Fitting a Nanobody to Tubulin-Specific Chaperone A

How does a binder cover exposed hydrophobic side chains when charged and polar groups lie all around them? That is the problem posed by a largely helical site on tubulin-specific chaperone A from Fungi incertae sedis. The structures and changes in binding described here come from computation, not measurement.

Target sequence: MPLSQLKIKTNVVKRIHKEHISYQKEAEQQQKRIDKLIADGADEADVRKQKEVLEETFQMIPDVKKRLAKAYQDLEAQVENGDNSDANELQEAQTTLSEISADV

Starting nanobody: DVQLVESGGGLVQPGGSLRLSCAASGFTSDIKSMSWFRQAPGKEREFIGAIVLIVNFPYYADSEKGRFTISRDNSKNTLYLQMNSLRPEDTAVYYCAAGSSFFASKPSEFAYWGQGTLVTVSS

The two are predicted to dock like this:
Amino acid sequence: MPLSQLKIKTNVVKRIHKEHISYQKEAEQQQKRIDKLIADGADEADVRKQKEVLEETFQMIPDVKKRLAKAYQDLEAQVENGDNSDANELQEAQTTLSEISADV
Amino acid sequence: DVQLVESGGGLVQPGGSLRLSCAASGFTSDIKSMSWFRQAPGKEREFIGAIVLIVNFPYYADSEKGRFTISRDNSKNTLYLQMNSLRPEDTAVYYCAAGSSFFASKPSEFAYWGQGTLVTVSS
């Protein structure tokens, strides 16, 4: 049986949310490394290169947030207006919306 | 103590430009971001955008249409909001805020706030 639209859209939201969380965690780890380099008196060029890496991570976040908001909206519409006969899938979708609403 | 002081507000005609400043002092190493919010009469505080301090990386509310630019002068520890093509609906008190999260956009995520500066857009 092909996946339902409800299941597809739930999975998309989950995937993008994991991506967003992953960038947040990577950015925090990168900043901790930069802070340690500075505290240890590292060369300014090395600190600058690490800041460039962190900046690349941050450049991805506006796009990921926009994609997450769109996917969230699509899942909301599916829950409200779609033909959603599977109770377990509906519960999963509603739980997903509740859990990530603060991040949208 | 963390202190944020906004300035640069005033009266401007529609279509005009204005640059707001937020002078910051007393930051601890756990402060990651500074932001601009605004509050129009009778409305909730609205996120405009923020900047990540370590790399001076700005990010904006999804509703932002590209008329506003956030920047920072590290040597003066000052946050700026450049506002262009102003409209009467931009009339609000503008607030500077600071917090310890990279991607904060909600008022509850910012622990420190300035007193605000009034911007009035009217002919």
């Amino acid at each position: 049986m092909p996946l339902s639209q409800l299941k597809i859209k739930t999975n998309v939201v989950k995937r993008i949310h994991k991506e967003h969380i992953s960038y947040q965690k990577e950015a925090e780890q990168q900043q901790k490394r930069i802070d340690k380099l500075i505290a240890d008196g590292a060369d300014e060029a090395d600190v600058r290169k690490q800041k460039e890496v962190l900046e690349e991570t941050f450049q991805m976040i506006p796009d990921v947030k926009k994609r997450l908001a769109k996917a969230y909206q699509d899942l909301e519409a599916q829950v409200e207006n779609g033909d959603n006969s599977d109770a377990n899938e509906l519960q999963e979708a509603q739980t997903t919306l509740s859990e990530i609403s603060a991040d949208v | 103590d963390v202190q944020l002081v906004e300035s640069g507000g005033g009266l401007v005609q529609p279509g005009g430009s204005l640059r707001l400043s937020c002078a910051a002092s007393g930051f601890t190493s756990d402060i990651k971001s500074m932001s601009w919010f605004r509050q129009a009469p009778g409305k909730e505080r609205e996120f405009i955008g923020a900047i990540v301090l370590i790399v001076n990386f700005p990010y904006y509310a999804d509703s932002e249409k590209g008329r506003f630019t956030i920047s920072r002068d590290n040597s003066k520890n000052t946050l700026y909001l450049q506002m262009n093509s102003l409209r009467p609906e931009d009339t609000a008190v503008y607030y500077c805020a600071a917090g310890s999260s990279f991607f904060a956009s909600k008022p509850s995520e910012f622990a420190y706030w300035g007193q605000g500066t009034l911007v009035t857009v009217s002919s």

Numbering is sequential along each chain, with no antibody scheme, and residues are the binder's unless marked as the target's. At the start, Val52 and Val55 in CDR2 and Phe102 and Phe103 in CDR3 surround target Phe58. Each variant is built from, and compared with, the parent sequence, meaning the best design so far.

1. Should we worry that lysine 106 to isoleucine might wreck binding? No, it is predicted to enhance it greatly. The CDR3 lysine only grazes target Ser101 and Ala102, whereas isoleucine rests against target Asp103 and Val104. Ser105 gains a hydrogen bond to target Lys65, and Ser108 gains one to the backbone of target Ala102. A branched hydrophobic side chain may seat this stretch of loop better. The substitution is carried forward.

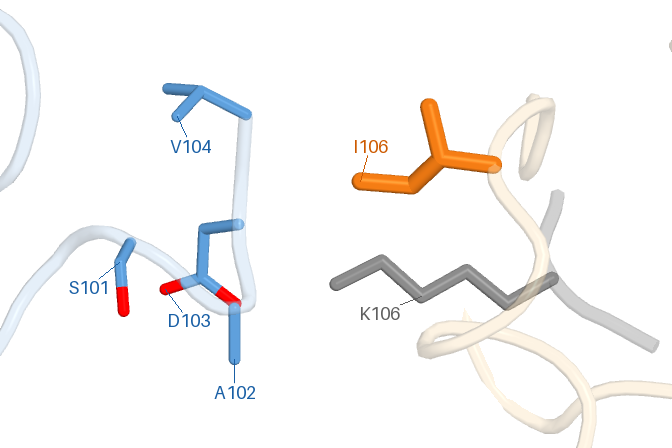
Lysine 106 (gray, old) to isoleucine (orange, new), beside target Ser101, Ala102, Asp103 and Val104 (blue). Each close-up shows one of several predicted models, with close polar atoms joined by dashes; the discussion ignores those that don't recur across predictions.

2. Does phenylalanine 103 to arginine reduce affinity for the target? Yes, computed affinity seems to decrease. Arginine keeps the contacts with target Phe58, Ile61 and Pro62 and adds a hydrogen bond to the target backbone. That probably does not repay the cost of putting a charge on a nonpolar patch near target Lys65. Phe103 stays.

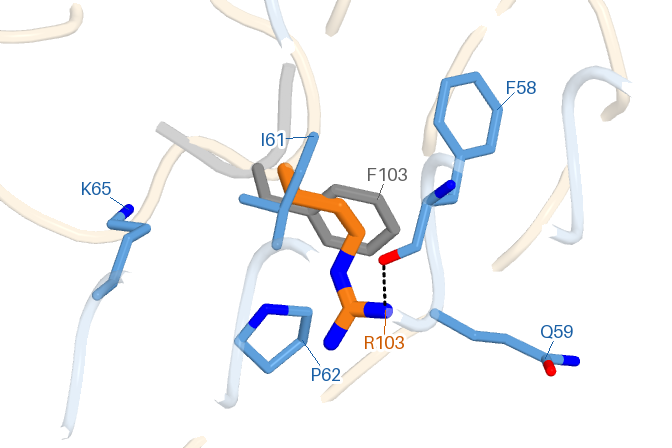
Phenylalanine 103 to arginine, with target Phe58, Ile61, Pro62 and Lys65.

3. Do valine 52 to tyrosine and serine 105 to threonine reduce affinity? Yes, they sharply reduce predicted affinity. In the parent sequence, Val52 touches target Phe58 and Ser105 hydrogen-bonds to target Lys65. The variant cannot be placed reliably on the target. Crowding by tyrosine is plausible, but either substitution could be responsible, and neither is kept.

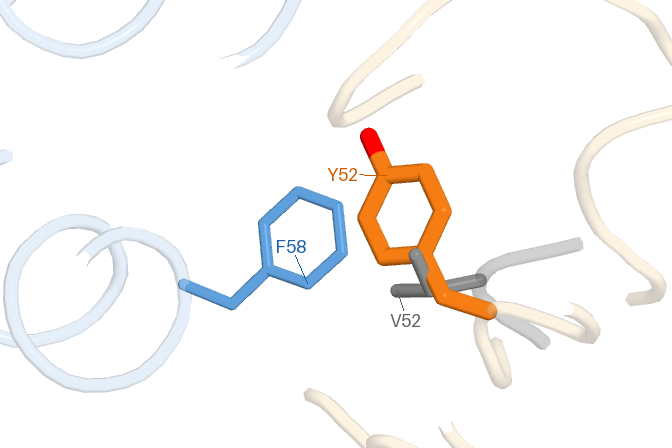
Valine 52 to tyrosine, beside target Phe58.

4. What happens when the binder carries phenylalanine 102 to asparagine and isoleucine 106 to phenylalanine? Binding is expected to deteriorate greatly, and no dependable complex emerges. Asparagine removes a ring that spans target Gln24, Ala27, Glu28, Gln31 and Phe58, while phenylalanine may be too bulky beside target Val104. Both are dropped.

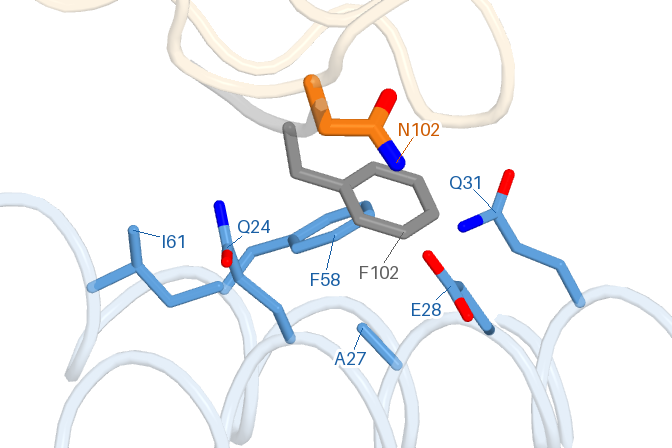
Phenylalanine 102 to asparagine, with target Gln24, Ala27, Glu28, Gln31 and Phe58.

5. True or false: phenylalanine 102 to leucine with isoleucine 106 to serine would favor binding. False; the pair is predicted to disfavor it. Leucine loses target Gln24, and serine makes no lasting contact. The binder shifts, and framework Asp62 loses its salt bridge to target Lys66, although Lys32 gains one to target Asp35. Reduced packing at either CDR3 position could explain the result. The parent sequence stands.

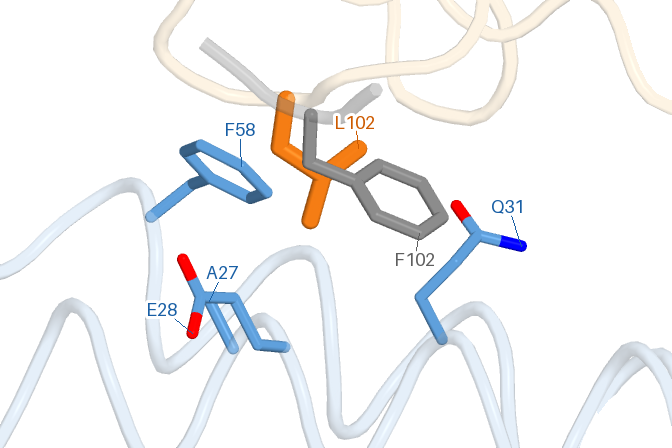
Phenylalanine 102 to leucine, with the old binder laid onto the new pose beside target Ala27, Glu28, Gln31 and Phe58.

6. If the budget covers only variants that improve binding, does phenylalanine 102 to valine qualify? It does not; modelled binding falls steeply. With no trustworthy pose, the new contacts are unknown. This substitution does isolate position 102, however, and suggests that hydrophobicity alone is insufficient: valine probably lacks the reach to bridge two target helices as the ring does.

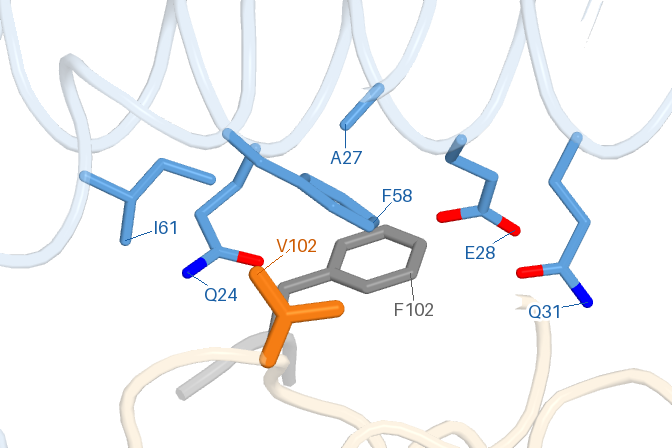
Phenylalanine 102 to valine, laid onto the earlier design's pose near target Gln24, Gln31 and Phe58.

7. Is there reason to fear serine 105 to alanine? Yes, binding is predicted to worsen greatly. Removing the hydroxyl removes the hydrogen bond to target Lys65, which alanine scarcely reaches. That lysine appears to need a polar partner at this point in CDR3, and serine is retained.

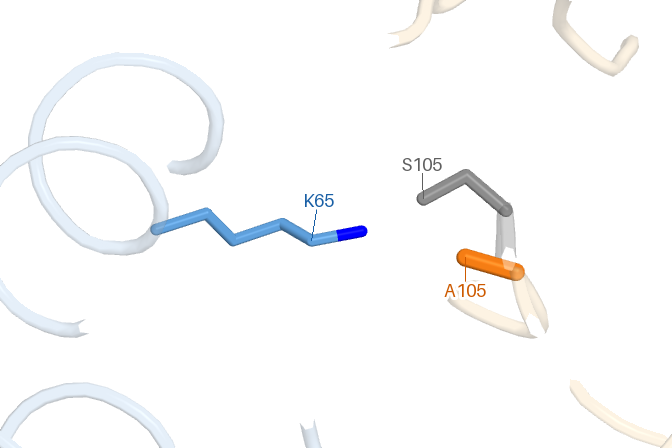
Serine 105 to alanine, beside target Lys65.

8. Do lysine 32 to asparagine and phenylalanine 103 to leucine lower affinity? Yes, modelled affinity seems to drop a long way. In the parent sequence, Lys32 in CDR1 lies against target Gln31, and Phe103 covers target Phe58, Ile61 and Pro62. The variant has no reliable placement, so contacts cannot divide the blame. Neither substitution is kept.

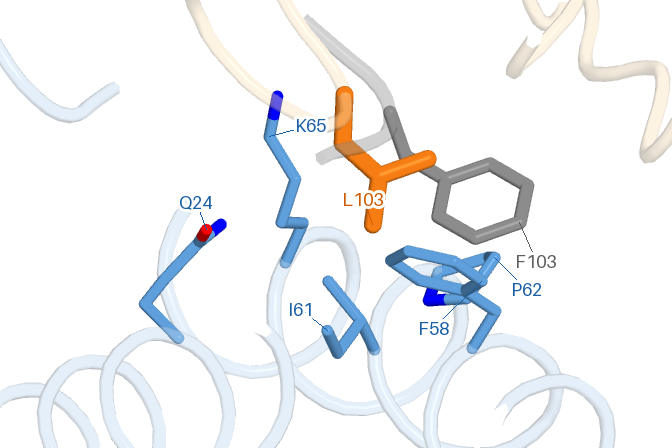
Phenylalanine 103 to leucine, with target Gln24, Phe58, Ile61, Pro62 and Lys65.

9. Does phenylalanine 103 to leucine alone reduce affinity? Yes, it reduces predicted affinity. Leucine touches the same target residues, but elsewhere Lys32, Ile54 and Phe102 lose packing against target Gln31, Phe58 and Gln24, respectively. The larger ring may help position its neighbors, and it stays. Because this loss is milder than in variant 8, Asn32 probably contributes there.

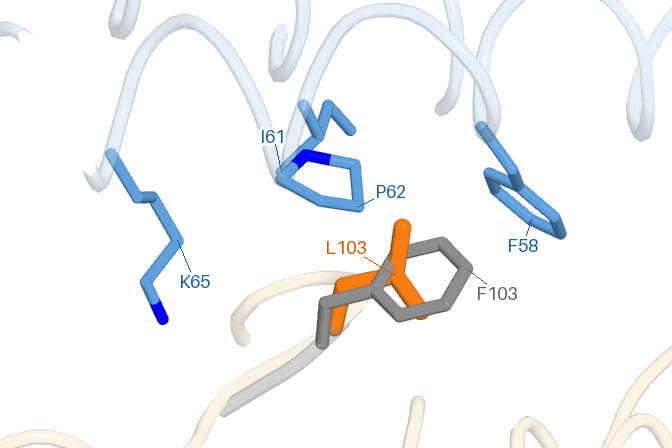
Phenylalanine 103 to leucine, facing target Phe58, Ile61, Pro62 and Lys65.

10. What happens to binding with proline 58 to alanine? It probably deteriorates severely, according to the prediction. Neither residue at this CDR2 position makes steady contact with the target, yet the salt bridge from Asp62 to target Lys66 disappears. Proline restricts the backbone and may hold the following segment in place. It is retained.

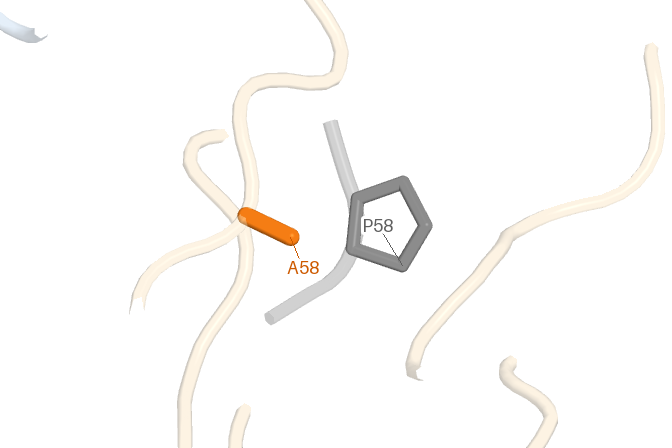
Proline 58 to alanine, with no target residue close enough to draw.

11. True or false: glutamate 109 to threonine would favor binding. False; it is expected to disfavor it strongly. This CDR3 glutamate forms a salt bridge with target Lys65 that the shorter, neutral threonine cannot replace. The hydrogen bonds from Ser105 and Ser108 to the target also vanish, suggesting that the charge pair steadies a small network. Glu109 stays.

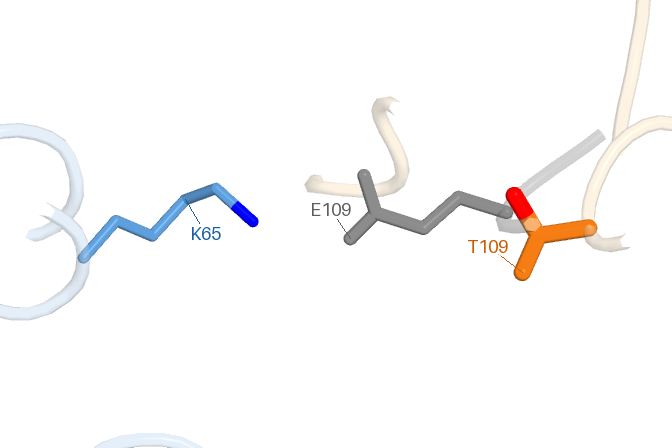
Glutamate 109 to threonine, beside target Lys65.

12. On a budget reserved for improvements, does phenylalanine 57 to leucine with phenylalanine 103 to leucine qualify? It does not; predicted binding is about flat. Leu103 keeps target Phe58 and Ile61 but loses target Pro62, while position 57 in CDR2 has no stable contact before or after. Since Leu103 alone is unfavorable, Leu57 appears to compensate, perhaps indirectly. The parent sequence is unchanged.

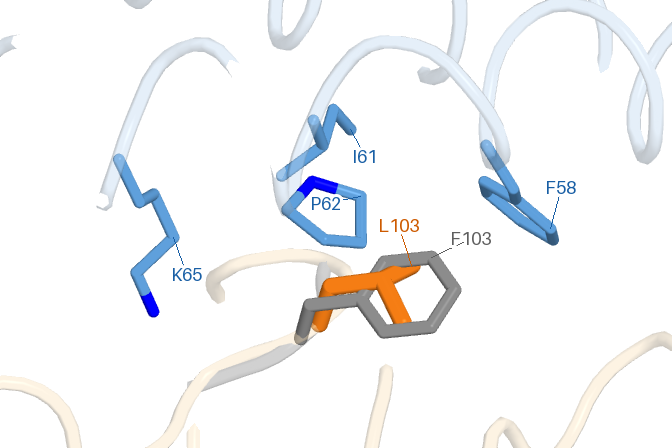
Phenylalanine 103 to leucine, near target Phe58, Ile61, Pro62 and Lys65.

13. Should we worry about isoleucine 54 to proline with phenylalanine 102 to proline? Yes, binding is predicted to become far worse, and no credible pose is found. Ile54 in CDR2 normally contacts target Gln31, Lys51, Leu54 and Phe58, and the Phe102 backbone hydrogen-bonds to target Gln24. Two prolines remove much packing surface and may distort both loops. Both are discarded.

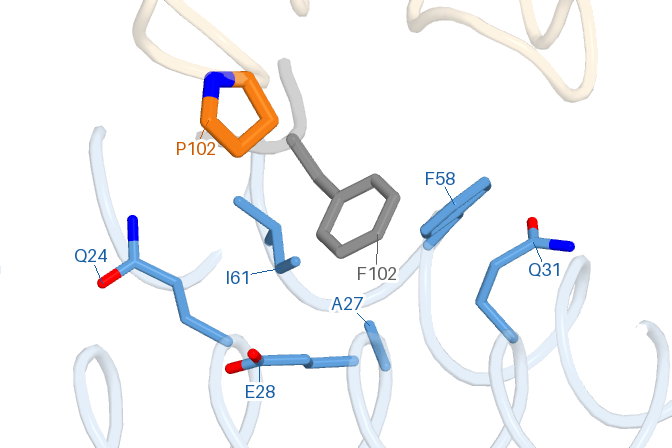
Phenylalanine 102 to proline, with target Gln24, Ala27, Glu28, Gln31 and Phe58.

14. Do phenylalanine 102 to tyrosine and serine 105 to aspartate reduce affinity? No, computed affinity seems to increase. Tyrosine preserves most of the ring's packing and adds a hydrogen bond to target Gln31. Aspartate turns the hydrogen bond with target Lys65 into a salt bridge. Each plausibly suits its polar neighbor, although their separate contributions are unknown. Both enter the parent sequence.

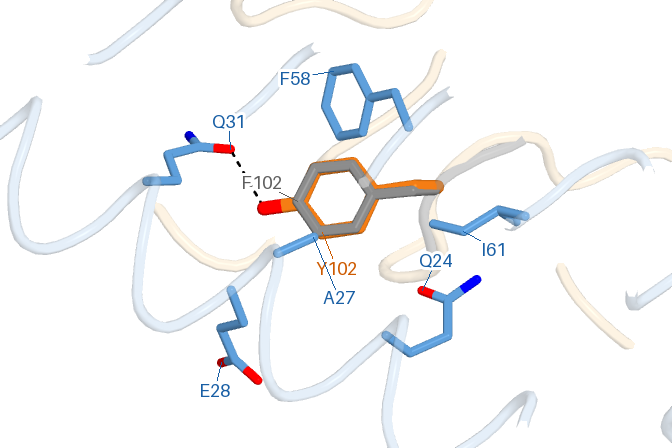
Phenylalanine 102 to tyrosine, with target Gln24, Ala27, Glu28, Gln31 and Phe58.

15. Do tyrosine 102 to phenylalanine and phenylalanine 103 to leucine weaken affinity? Yes, they greatly weaken it in the prediction. Position 102 loses its hydrogen bonds to target Gln24 and Gln31. Position 103 loses target Pro62 and its backbone hydrogen bond to target Lys65. Trimming adjacent side chains may loosen the loop, and neither change is kept.

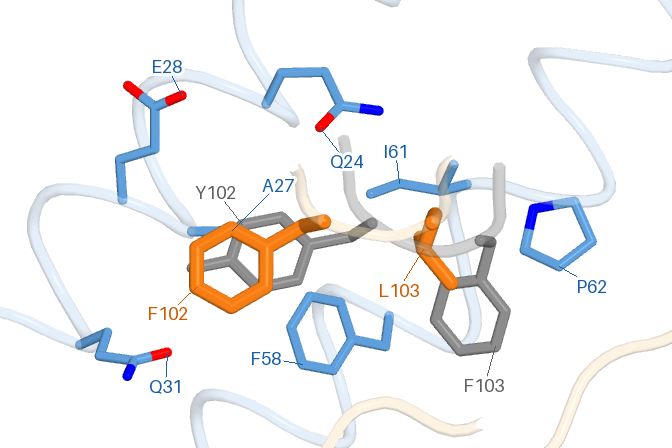
Tyrosine 102 to phenylalanine and phenylalanine 103 to leucine, with target Gln24, Gln31, Phe58, Ile61 and Pro62.

16. What follows from valine 55 to proline with isoleucine 106 to methionine? Binding is expected to deteriorate sharply. Proline keeps target Phe58 but loses target Glu55, and neighboring Ile54 lets go of target Leu54 and Phe58. Methionine retains only target Val104, while Glu109 comes near the like charge of target Asp103. The damage could arise in either loop, and the parent sequence stands.

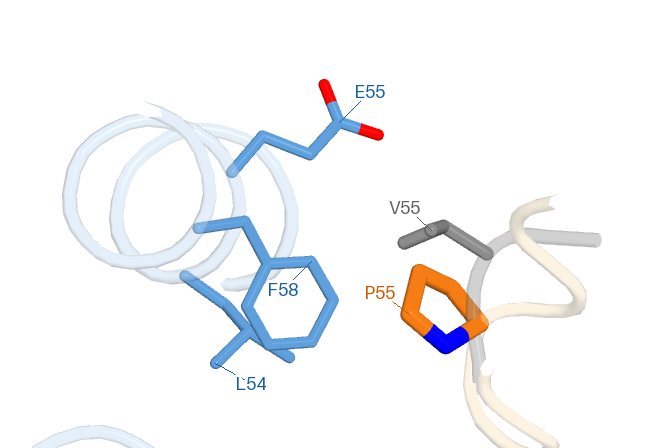
Valine 55 to proline, beside target Leu54, Glu55 and Phe58.

17. If only improvements are funded, does valine 52 to isoleucine qualify? It does not; computed binding goes down. Both side chains lean on target Phe58, so the contacts do not explain the loss. There may simply be little room for an extra carbon. Valine remains.

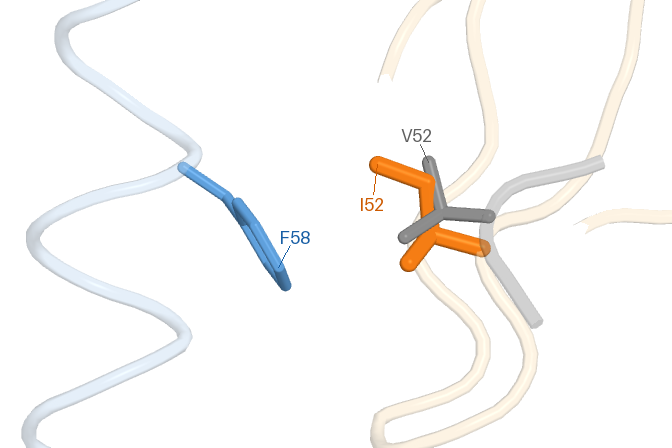
Valine 52 to isoleucine, beside target Phe58.

18. Might phenylalanine 57 to leucine with glycine 99 to serine wreck binding? No, the pair is predicted to enhance it. Neither position holds a target contact before or after, so any explanation is indirect. Serine may make CDR3 less flexible, and variant 12 hints that Leu57 helps, but neither is tested alone here. Both are carried forward.

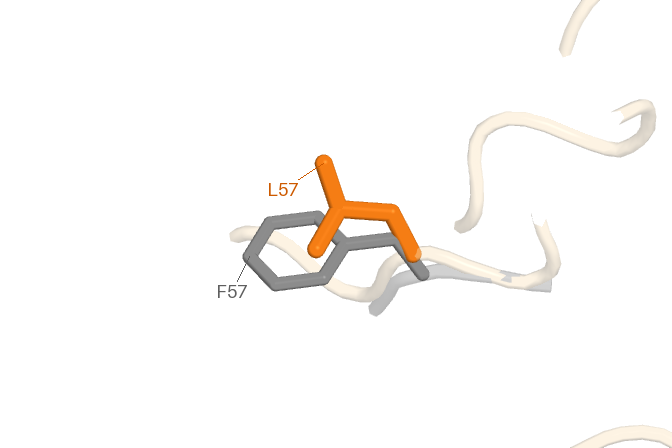
Phenylalanine 57 to leucine, with no target residue close enough to draw.

19. Do valine 52 to methionine and serine 108 to phenylalanine reduce affinity? Yes, predicted affinity seems to decrease greatly. Methionine still meets target Phe58, and phenylalanine still touches target Ala102 but cannot make serine's hydrogen bond to its backbone. That lost bond, crowding at position 52, or both may be responsible. Neither substitution is adopted.

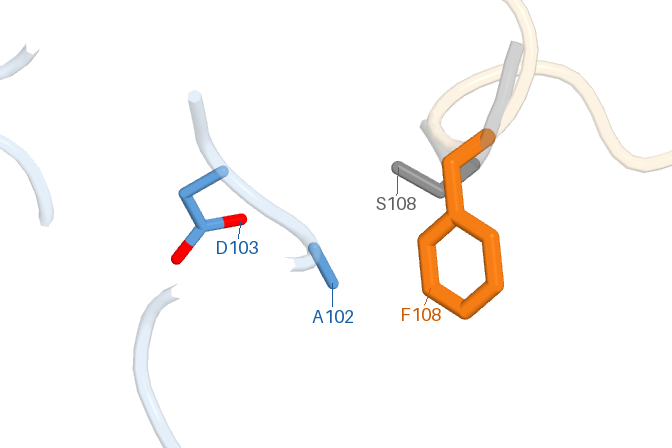
Serine 108 to phenylalanine, beside target Ala102 and Asp103.

The best design overall is variant 18, which is predicted to bind far better than the start. It differs from the start by Leu57, Ser99, Tyr102, Asp105 and Ile106.

Final sequence: DVQLVESGGGLVQPGGSLRLSCAASGFTSDIKSMSWFRQAPGKEREFIGAIVLIVNLPYYADSEKGRFTISRDNSKNTLYLQMNSLRPEDTAVYYCAASSSYFADIPSEFAYWGQGTLVTVSS

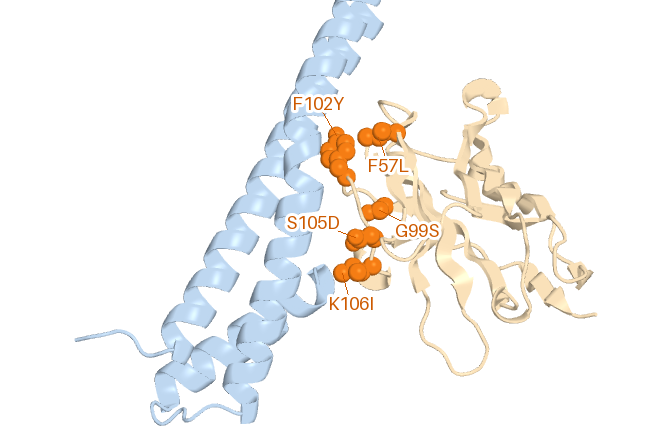
The whole final complex, with the target pale blue, the binder pale orange and side chains that differ from the start as orange spheres.

What, then, does this target want? The predictions favor close hydrophobic packing around target Phe58, supplied by Val52, Ile54 and Val55 together with aromatic rings at 102 and 103. Tyrosine at 102 can also hydrogen-bond to target Gln31, and isoleucine at 106 extends the packing to target Val104.

Around that core, they favor acidic partners for the target's lysines: Asp105 and Glu109 for target Lys65, and Asp62 for target Lys66. Ser108 offers a small hydrogen-bonding side chain to the target backbone. Away from direct contact, they favor keeping Pro58 and the combination of Leu57 and Ser99.

The predictions argue against larger side chains at 52, small or nonaromatic ones at 102, arginine or an uncompensated leucine at 103, and removing either side-chain partner of target Lys65. Variants with new prolines in the contact loops also fare poorly, though no such proline is tested alone.